# Reading a minibinder's interface with TsaE, side chain by side chain

TsaE is a bacterial protein that helps make threonylcarbamoyladenosine, a modified nucleoside in tRNA. Our target comes from Mycoplasmatota, and its sequence may cover just one domain. The binding site combines the face of a helix with the neighboring β-strands.

Target sequence: MNLKHIAKNYHFCQQIISKTCFDLEIIFNLIISKKIQFIYLVGPYGSGKTDFTKKFARKIGIKDKIISPSFNFMFAYENLVHIDLDNFSSKLDEFQDYFDQNFVVIEWANKLEEFSQNSILINFEIITPNSRKIKFCWN

Starting binder, 65 residues: MSEEEDLYAFLGDILENMKSNGFILESVEEKIIELNGKRYKVVAIKAYDKDGEPIEIYLVLEDLN

Co-folded model of the target and the binder:
Amino acid sequence: MNLKHIAKNYHFCQQIISKTCFDLEIIFNLIISKKIQFIYLVGPYGSGKTDFTKKFARKIGIKDKIISPSFNFMFAYENLVHIDLDNFSSKLDEFQDYFDQNFVVIEWANKLEEFSQNSILINFEIITPNSRKIKFCWN
Amino acid sequence: MSEEEDLYAFLGDILENMKSNGFILESVEEKIIELNGKRYKVVAIKAYDKDGEPIEIYLVLEDLN
Repeated sequence: MNLKHIAKNYHFCQQIISKTCFDLEIIFNLIISKKIQFIYLVGPYGSGKTDFTKKFARKIGIKDKIISPSFNFMFAYENLVHIDLDNFSSKLDEFQDYFDQNFVVIEWANKLEEFSQNSILINFEIITPNSRKIKFCWN
Repeated sequence: MSEEEDLYAFLGDILENMKSNGFILESVEEKIIELNGKRYKVVAIKAYDKDGEPIEIYLVLEDLN
């Protein structure tokens, strides 16, 4: 799905440039303070999607080792569901019971057909090996 | 609302978040940066975290490419 089309569903968008010493805390605090449940991550391989997920999980107190679900579709942790759509095309409706009170991080979210109103869309663009432009949109 | 108003409101949120986490603000500067041949007009925020480590955050005002 076209990112410009998806972004039209959001009232706010901002962009930052993140270098190797950048702290993603600003985005984490936005997610937590606004009680945003669905975190949609879009970007190429190696752009920082899984690294973002690991750091967010640490922020919310998850001690388990976070790995990409990849061919397993989904891993569930305390207070977090981690989904990777890279190798799947799926409607998420049948998994609603898993999402209930949890944060839901979805990698390759551009493959979704429907997007929650209670969400943040985060696009990672690689600028150099050590820098990213991160665009994030929310309501 | 204008995009500019939203940008400056978000800048305020960034600065407040930094203060709340014990960061020491050094400077806030509008400038043009170049990375890998791409140019951006940014607000560059320089600070020190609670451990005294330098931090620089770039809020993008305009993509100049």

The binder's third strand pairs with the target backbone at Q15 and I17. Its first helix lies against the target helix bearing F22 and I26, while its first two strands and their connecting loop reach toward target I127.

All structures and changes in binding here come from prediction, not measurement. Each trial alters the best design so far, called the reference, and is compared with it.

## Trial 1: F10→M

F10, on the binder's first helix, nestles among target Q14, I26, F136 and W138. With methionine in its place, the design comes out behind in the prediction, and F10 stays.

The variant cannot be placed reliably on the target, so its contacts are unknown. A flexible chain may fill this partly aromatic patch less well than a flat, rigid ring.

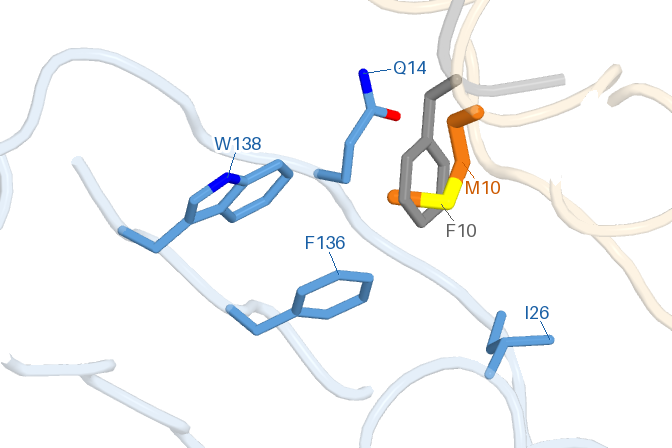
Binder F10→M, with the old side chain in gray, the new one in orange, and target Q14, I26, F136 and W138 in blue. Each close-up shows one of several predicted models, with close polar atoms joined by dashes; a bond that most other predictions lack is treated as absent in the text.

## Trial 2: N17→F

Farther along that helix, binder N17 hydrogen-bonds to target N29. Changing it to phenylalanine puts the design ahead in the prediction, making it the new reference.

The ring gives up the hydrogen bond but lies against target F22, E25 and N29. Covering more of the helix probably outweighs a polar interaction that water could also supply.

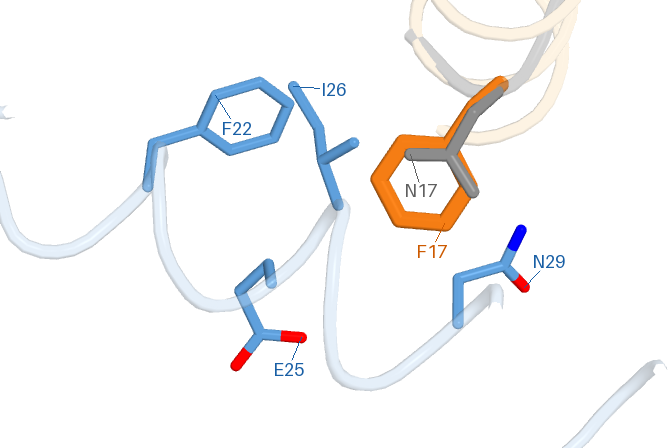
Binder N17→F beside target F22, E25, I26 and N29.

## Trial 3: V42→Y and Y58→F

Binder V42, on the second strand, only grazes target I17. Binder Y58, on the third, pairs with the backbone of that isoleucine and rests against both it and target K19. Changed together, they leave the design far behind in the prediction.

No dependable arrangement of the complex emerges. The larger residue at 42 might crowd its neighbors, or the hydroxyl at 58 might matter, but the effects cannot be separated.

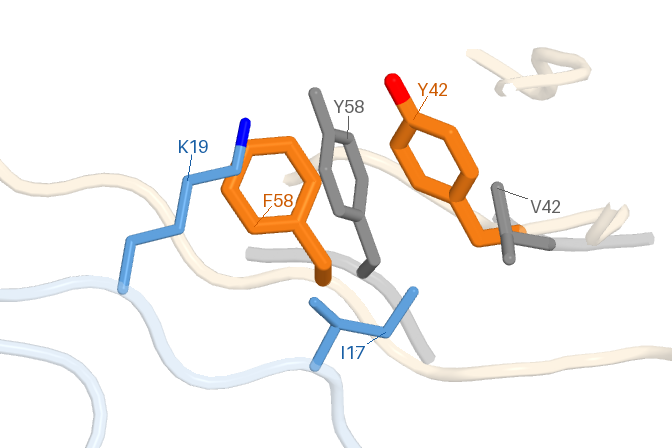
Binder V42→Y and Y58→F with target I17 and K19.

## Trial 4: V60→I

On the binder's third strand, V60 shares a backbone hydrogen bond with target Q15 and touches Q15, I16 and I17. Isoleucine comes out level in the prediction, so the reference keeps valine.

Those contacts persist, and the longer side chain also reaches target K133. Both residues are nonpolar and β-branched, which suits a strand, and the extra carbon apparently adds little.

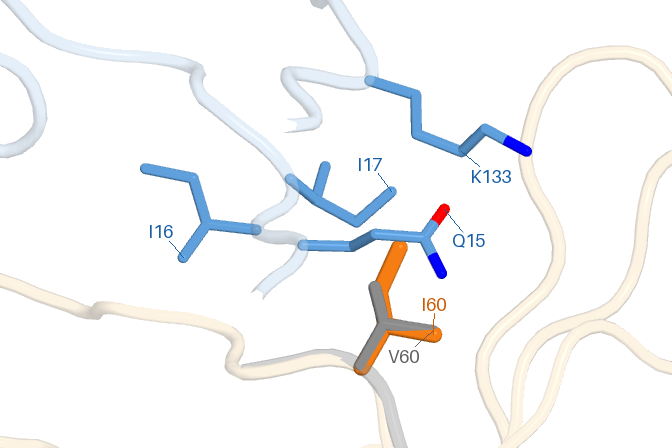
Binder V60→I against target Q15, I16, I17 and K133.

## Trial 5: F10→Q and F23→V

This trial replaces two binder rings: F10, which meets target Q14, I26, F136 and W138, and the loop residue F23, which leans on target F22. The pair falls far behind in the prediction.

Valine still touches target F22. Glutamine hydrogen-bonds to target Q14 and the C13 backbone but loses I26, F136 and W138, while binder D6 lets go of target F12 and Q14. The new hydrogen bonds probably fail to repay the lost nonpolar burial, though F23→V may share the blame.

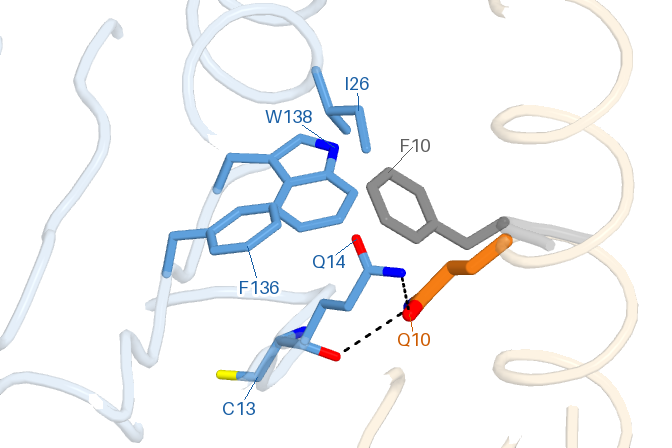
Binder F10→Q among target C13, Q14, I26, F136 and W138.

## Trial 6: L35→I

L35, on the binder's first strand, contacts target I17, K19 and I127. Its isomer isoleucine ties with the reference in the prediction and is not adopted.

Of those partners it retains only I127. Meanwhile, binder F17 gains target I26, and binder N36 shifts from target I127 to T128. The exact shape of this nonpolar side chain seems to matter little.

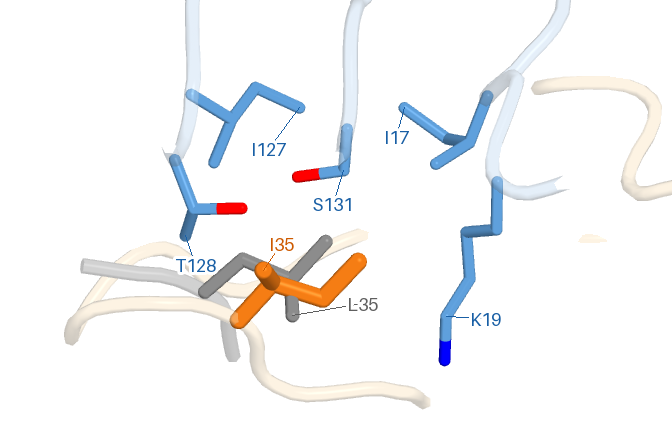
Binder L35→I near target I17, K19, I127, T128 and S131.

## Trial 7: V60→D

Aspartate puts a negative charge where binder V60 covers target Q15, I16 and I17. In the prediction, the variant comes out behind.

It keeps the backbone hydrogen bond and forms a salt bridge with target K133, but loses I16. The bridge between binder K38 and target E25 also disappears. Aspartate is costly to strip of water and poorly suited to strands, which may outweigh its new charge pairing.

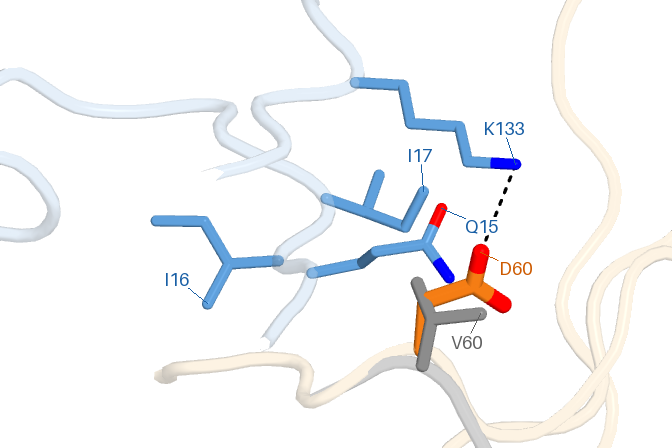
Binder V60→D with target Q15, I16, I17 and K133.

## Trial 8: I33→W and V60→K

Binder I33, on the first strand, makes only glancing contact with target I17, while binder V60 sits along target Q15 to I17. Substituting tryptophan and lysine sends the design far behind in the prediction.

The binder docks differently, with the tryptophan against target Q14 and I26 and the lysine also at I26, its backbone bond to Q15 gone. Added bulk, added charge or both may disfavor the original strand pairing.

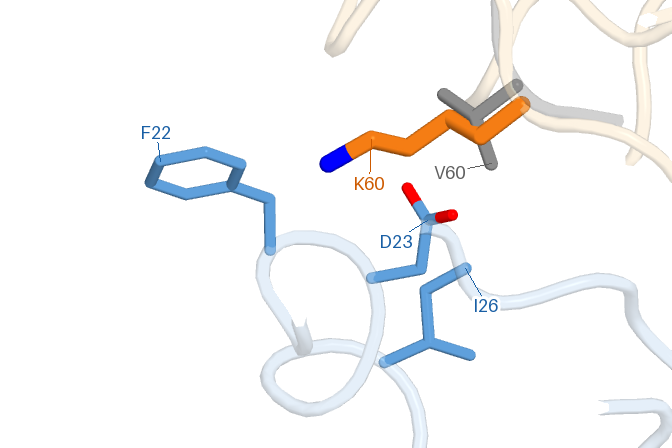
Binder V60→K near target F22, D23 and I26, with the old binder overlaid on the new pose.

## Trial 9: I14→H

I14 extends from the binder's first helix onto target I26. Histidine here comes out far behind in the prediction.

The binder again shifts position, and the histidine ends up by target I17, K19 and I127, hydrogen-bonded to S131. A plausible reading is that a polar ring fits poorly in the nonpolar space between the helices.

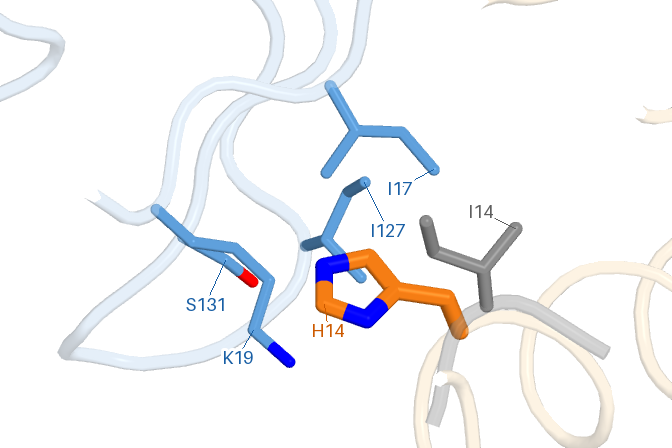
Binder I14→H near target I17, K19, I127 and S131, with the old binder overlaid on the new pose.

## Trial 10: Y58→L and V60→K

Binder Y58 and V60 pair with the target backbone at I17 and Q15, and together cover Q15 to I17 and K19. With leucine and lysine in their places, the design lands far behind in the prediction.

Its placement is too uncertain for contacts to be read. Losing two good strand-forming residues may undermine the pairing. V60→K also appears in trial 8, but neither trial isolates it.

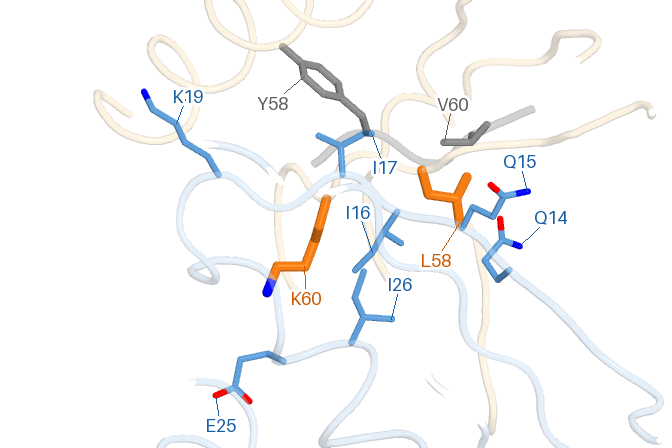
Binder Y58→L and V60→K with target Q14 to I17, K19, E25 and I26.

## Trial 11: E56→D

E56, on the binder's third strand, just brushes target T20 and D23. Shortening it to aspartate leaves the prediction about level, and glutamate stays.

The same faint contacts remain. With the charge preserved and little surface involved, there is probably not much to gain or lose.

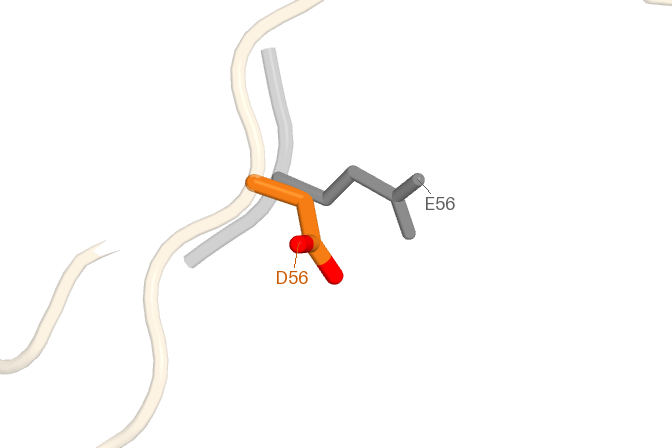
Binder E56→D, with no target residue near enough to draw.

## Trial 12: N36→D

The binder's loop residue N36 rests on target I127 and hydrogen-bonds to its backbone. Aspartate comes out even in the prediction, leaving the reference unchanged.

It only skims target I127 and T128, and binder K38 loses its salt bridge to target E25. These polar links may be exposed enough to water that they contribute little.

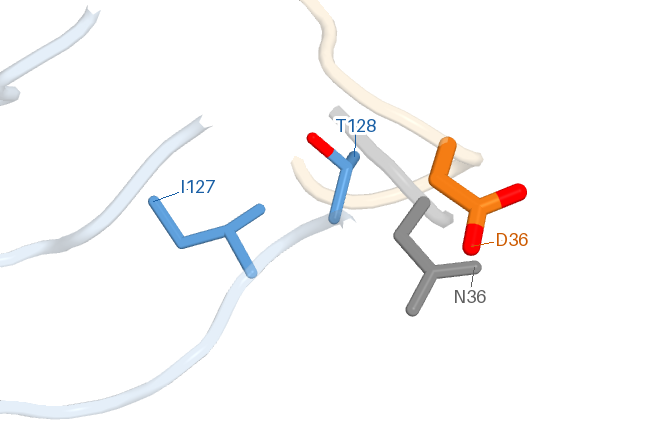
Binder N36→D beside target I127 and T128.

## Trial 13: F17→Y and L35→I

Binder F17 lies against target F22, E25 and N29, and binder L35 against target I17, K19 and I127. The double change draws level in the prediction and is not carried forward.

Tyrosine retains only target N29, while isoleucine holds K19 and I127. Since L35→I is also neutral alone, position 17 seems to accept either ring, although the contacts do not explain why thinner packing costs so little.

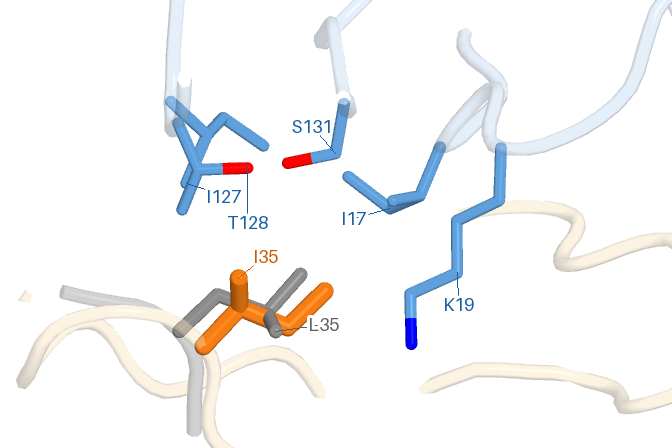
Binder L35→I with target I17, K19, I127, T128 and S131.

## Trial 14: M18→F

M18, on the binder's first helix, touches target F22. Phenylalanine comes out neither ahead nor behind in the prediction, so methionine remains.

The ring meets the same partner, suggesting that nonpolar contact is enough here and aromatic character brings no bonus.

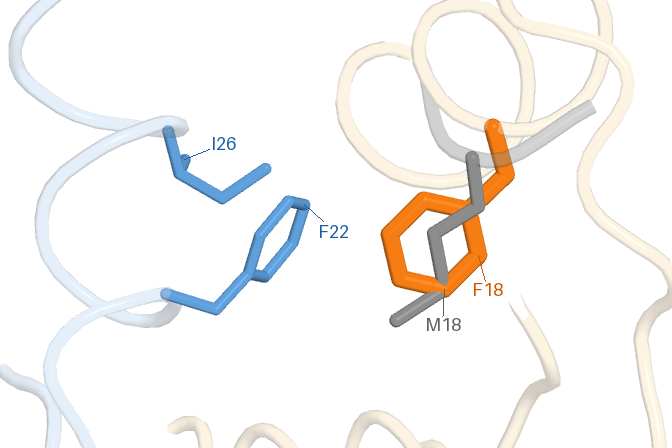
Binder M18→F next to target F22 and I26.

## Trial 15: F10→H and I57→V

Binder F10 sits among target Q14, I26, F136 and W138, while binder I57 reaches from the third strand to target F22 and I26. Changing both puts the design far behind in the prediction.

Valine keeps its partners. Histidine touches target F12 and W138 but leaves Q14, I26 and F136, and binder D6 loses its hydrogen bond to target Q14. Alongside trial 1, this suggests that position 10 prefers a nonpolar ring, though trimming I57 may also cost something.

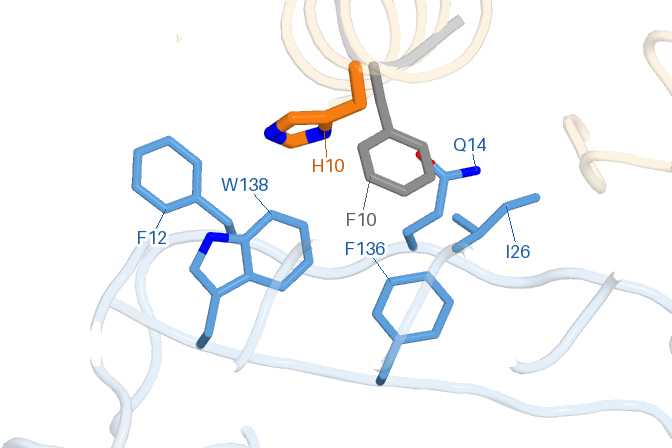
Binder F10→H among target F12, Q14, I26, F136 and W138.

## Trial 16: M18→K and L35→D

Charges replace binder M18, which touches target F22, and binder L35, which spans target I17, K19 and I127. The result comes out far behind in the prediction.

Lysine forms a salt bridge with target D23, and aspartate stays by target I127 while hydrogen-bonding to S131. However, binder positions 17 and 18 both lose target F22, and binder D6 loses target F12 and Q14. Both changed sites tolerate a nonpolar substitute, so charge at one or both is the likely problem.

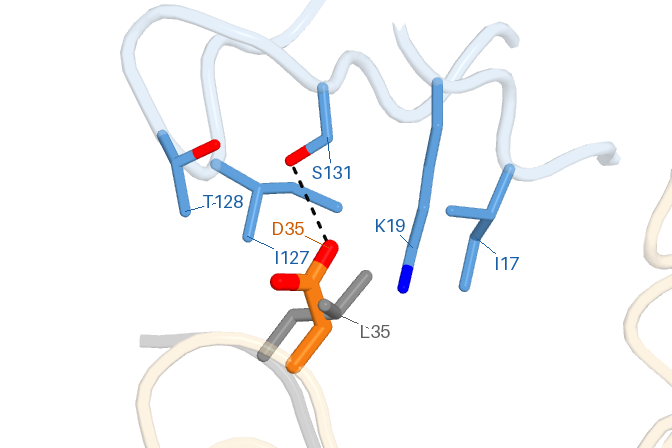
Binder L35→D near target I17, K19, I127, T128 and S131.

## Trial 17: L7→F

L7, early in the binder's first helix, makes only marginal contact with target Q14. Phenylalanine comes out ahead in the prediction and joins F17 in the reference.

Its contact with target Q14 is just as faint, so the contacts do not explain the gain. The ring might help seat the helix within the binder itself.

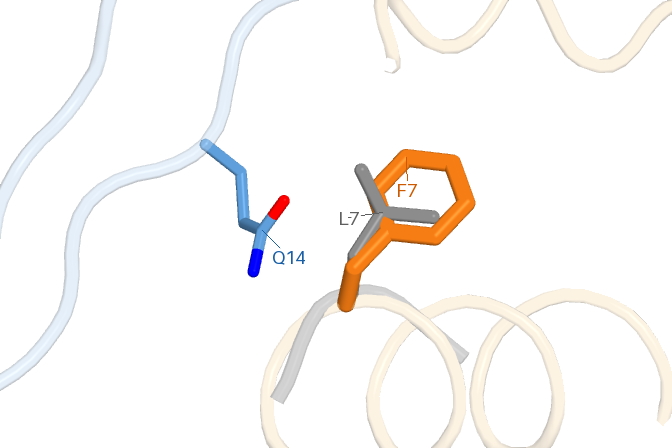
Binder L7→F near target Q14.

## Trial 18: D6→Q

Next door, binder D6 touches target F12 and makes a backbone hydrogen bond with target Q14. Glutamine finishes level in the prediction and is not kept.

Both interactions survive, which suggests that neither depends on a negative charge at this position.

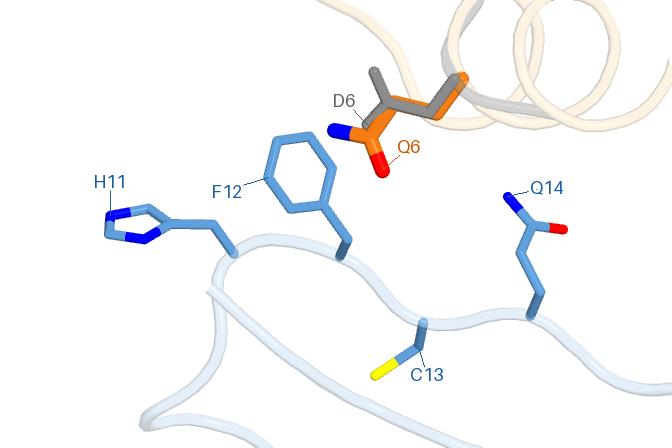
Binder D6→Q alongside target H11, F12, C13 and Q14.

## Trial 19: I14→V and N21→Q

Both changes lie in the binder's first helix, where I14 meets target I26 and N21 has no consistent target partner. Together they come out ahead in the prediction and enter the reference.

Valine still touches target I26, and glutamine likewise finds no steady partner. Elsewhere, binder F17 picks up target E25, binder M18 picks up target F22, and binder E56 gains a backbone hydrogen bond with target K19. A smaller nonpolar residue at 14 may let the helices settle together, but neither change can be credited alone.

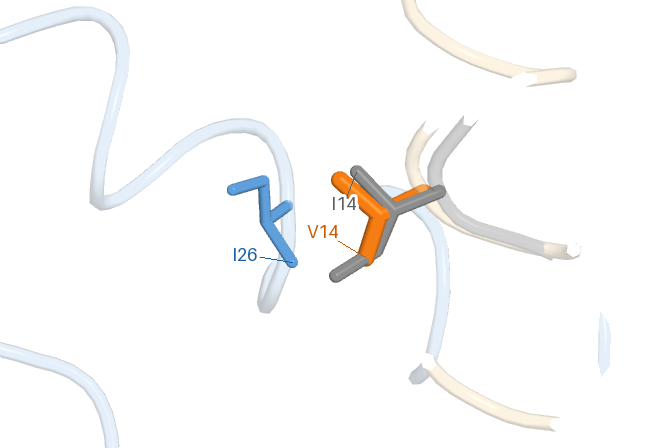
Binder I14→V against target I26.

## What this target wants from a binder

The best design overall is that of trial 19, carrying L7→F, I14→V, N17→F and N21→Q. It comes out far ahead of the start in the prediction, with a confidently modelled interface.

Final sequence: MSEEEDFYAFLGDVLEFMKSQGFILESVEEKIIELNGKRYKVVAIKAYDKDGEPIEIYLVLEDLN

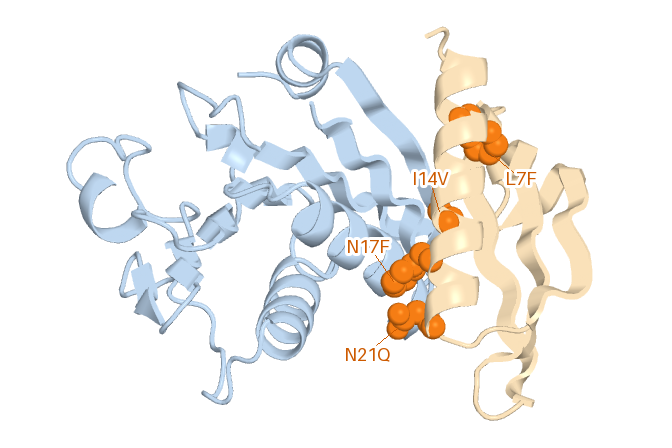
The final complex, with the target in pale blue, the binder in pale orange, and side chains that differ from the start as orange spheres.

On the binder's helix, the predictions favor a nonpolar face: phenylalanine at 10 by target I26 and F136, a compact aliphatic residue at 14, and an aromatic ring at 17 along the target helix. Nonpolar binder residues at 18, 23, 55 and 57 surround target F22. Phenylalanine is also favored at binder position 7, for unclear reasons.

On the binder's sheet, they favor keeping the backbone pairing with target Q15 and I17, with tyrosine retained at binder position 58 and valine or isoleucine at 60. Leucine or isoleucine serves at binder position 35, near target I127. The polar swaps tried at binder positions 6, 36 and 56 make little difference.

The main thing to avoid is a polar or charged side chain on these nonpolar surfaces. Every variant with one at binder position 10, 14, 18, 35 or 60 comes out behind in the prediction, alone or with a companion change, even when it gains a hydrogen bond or salt bridge.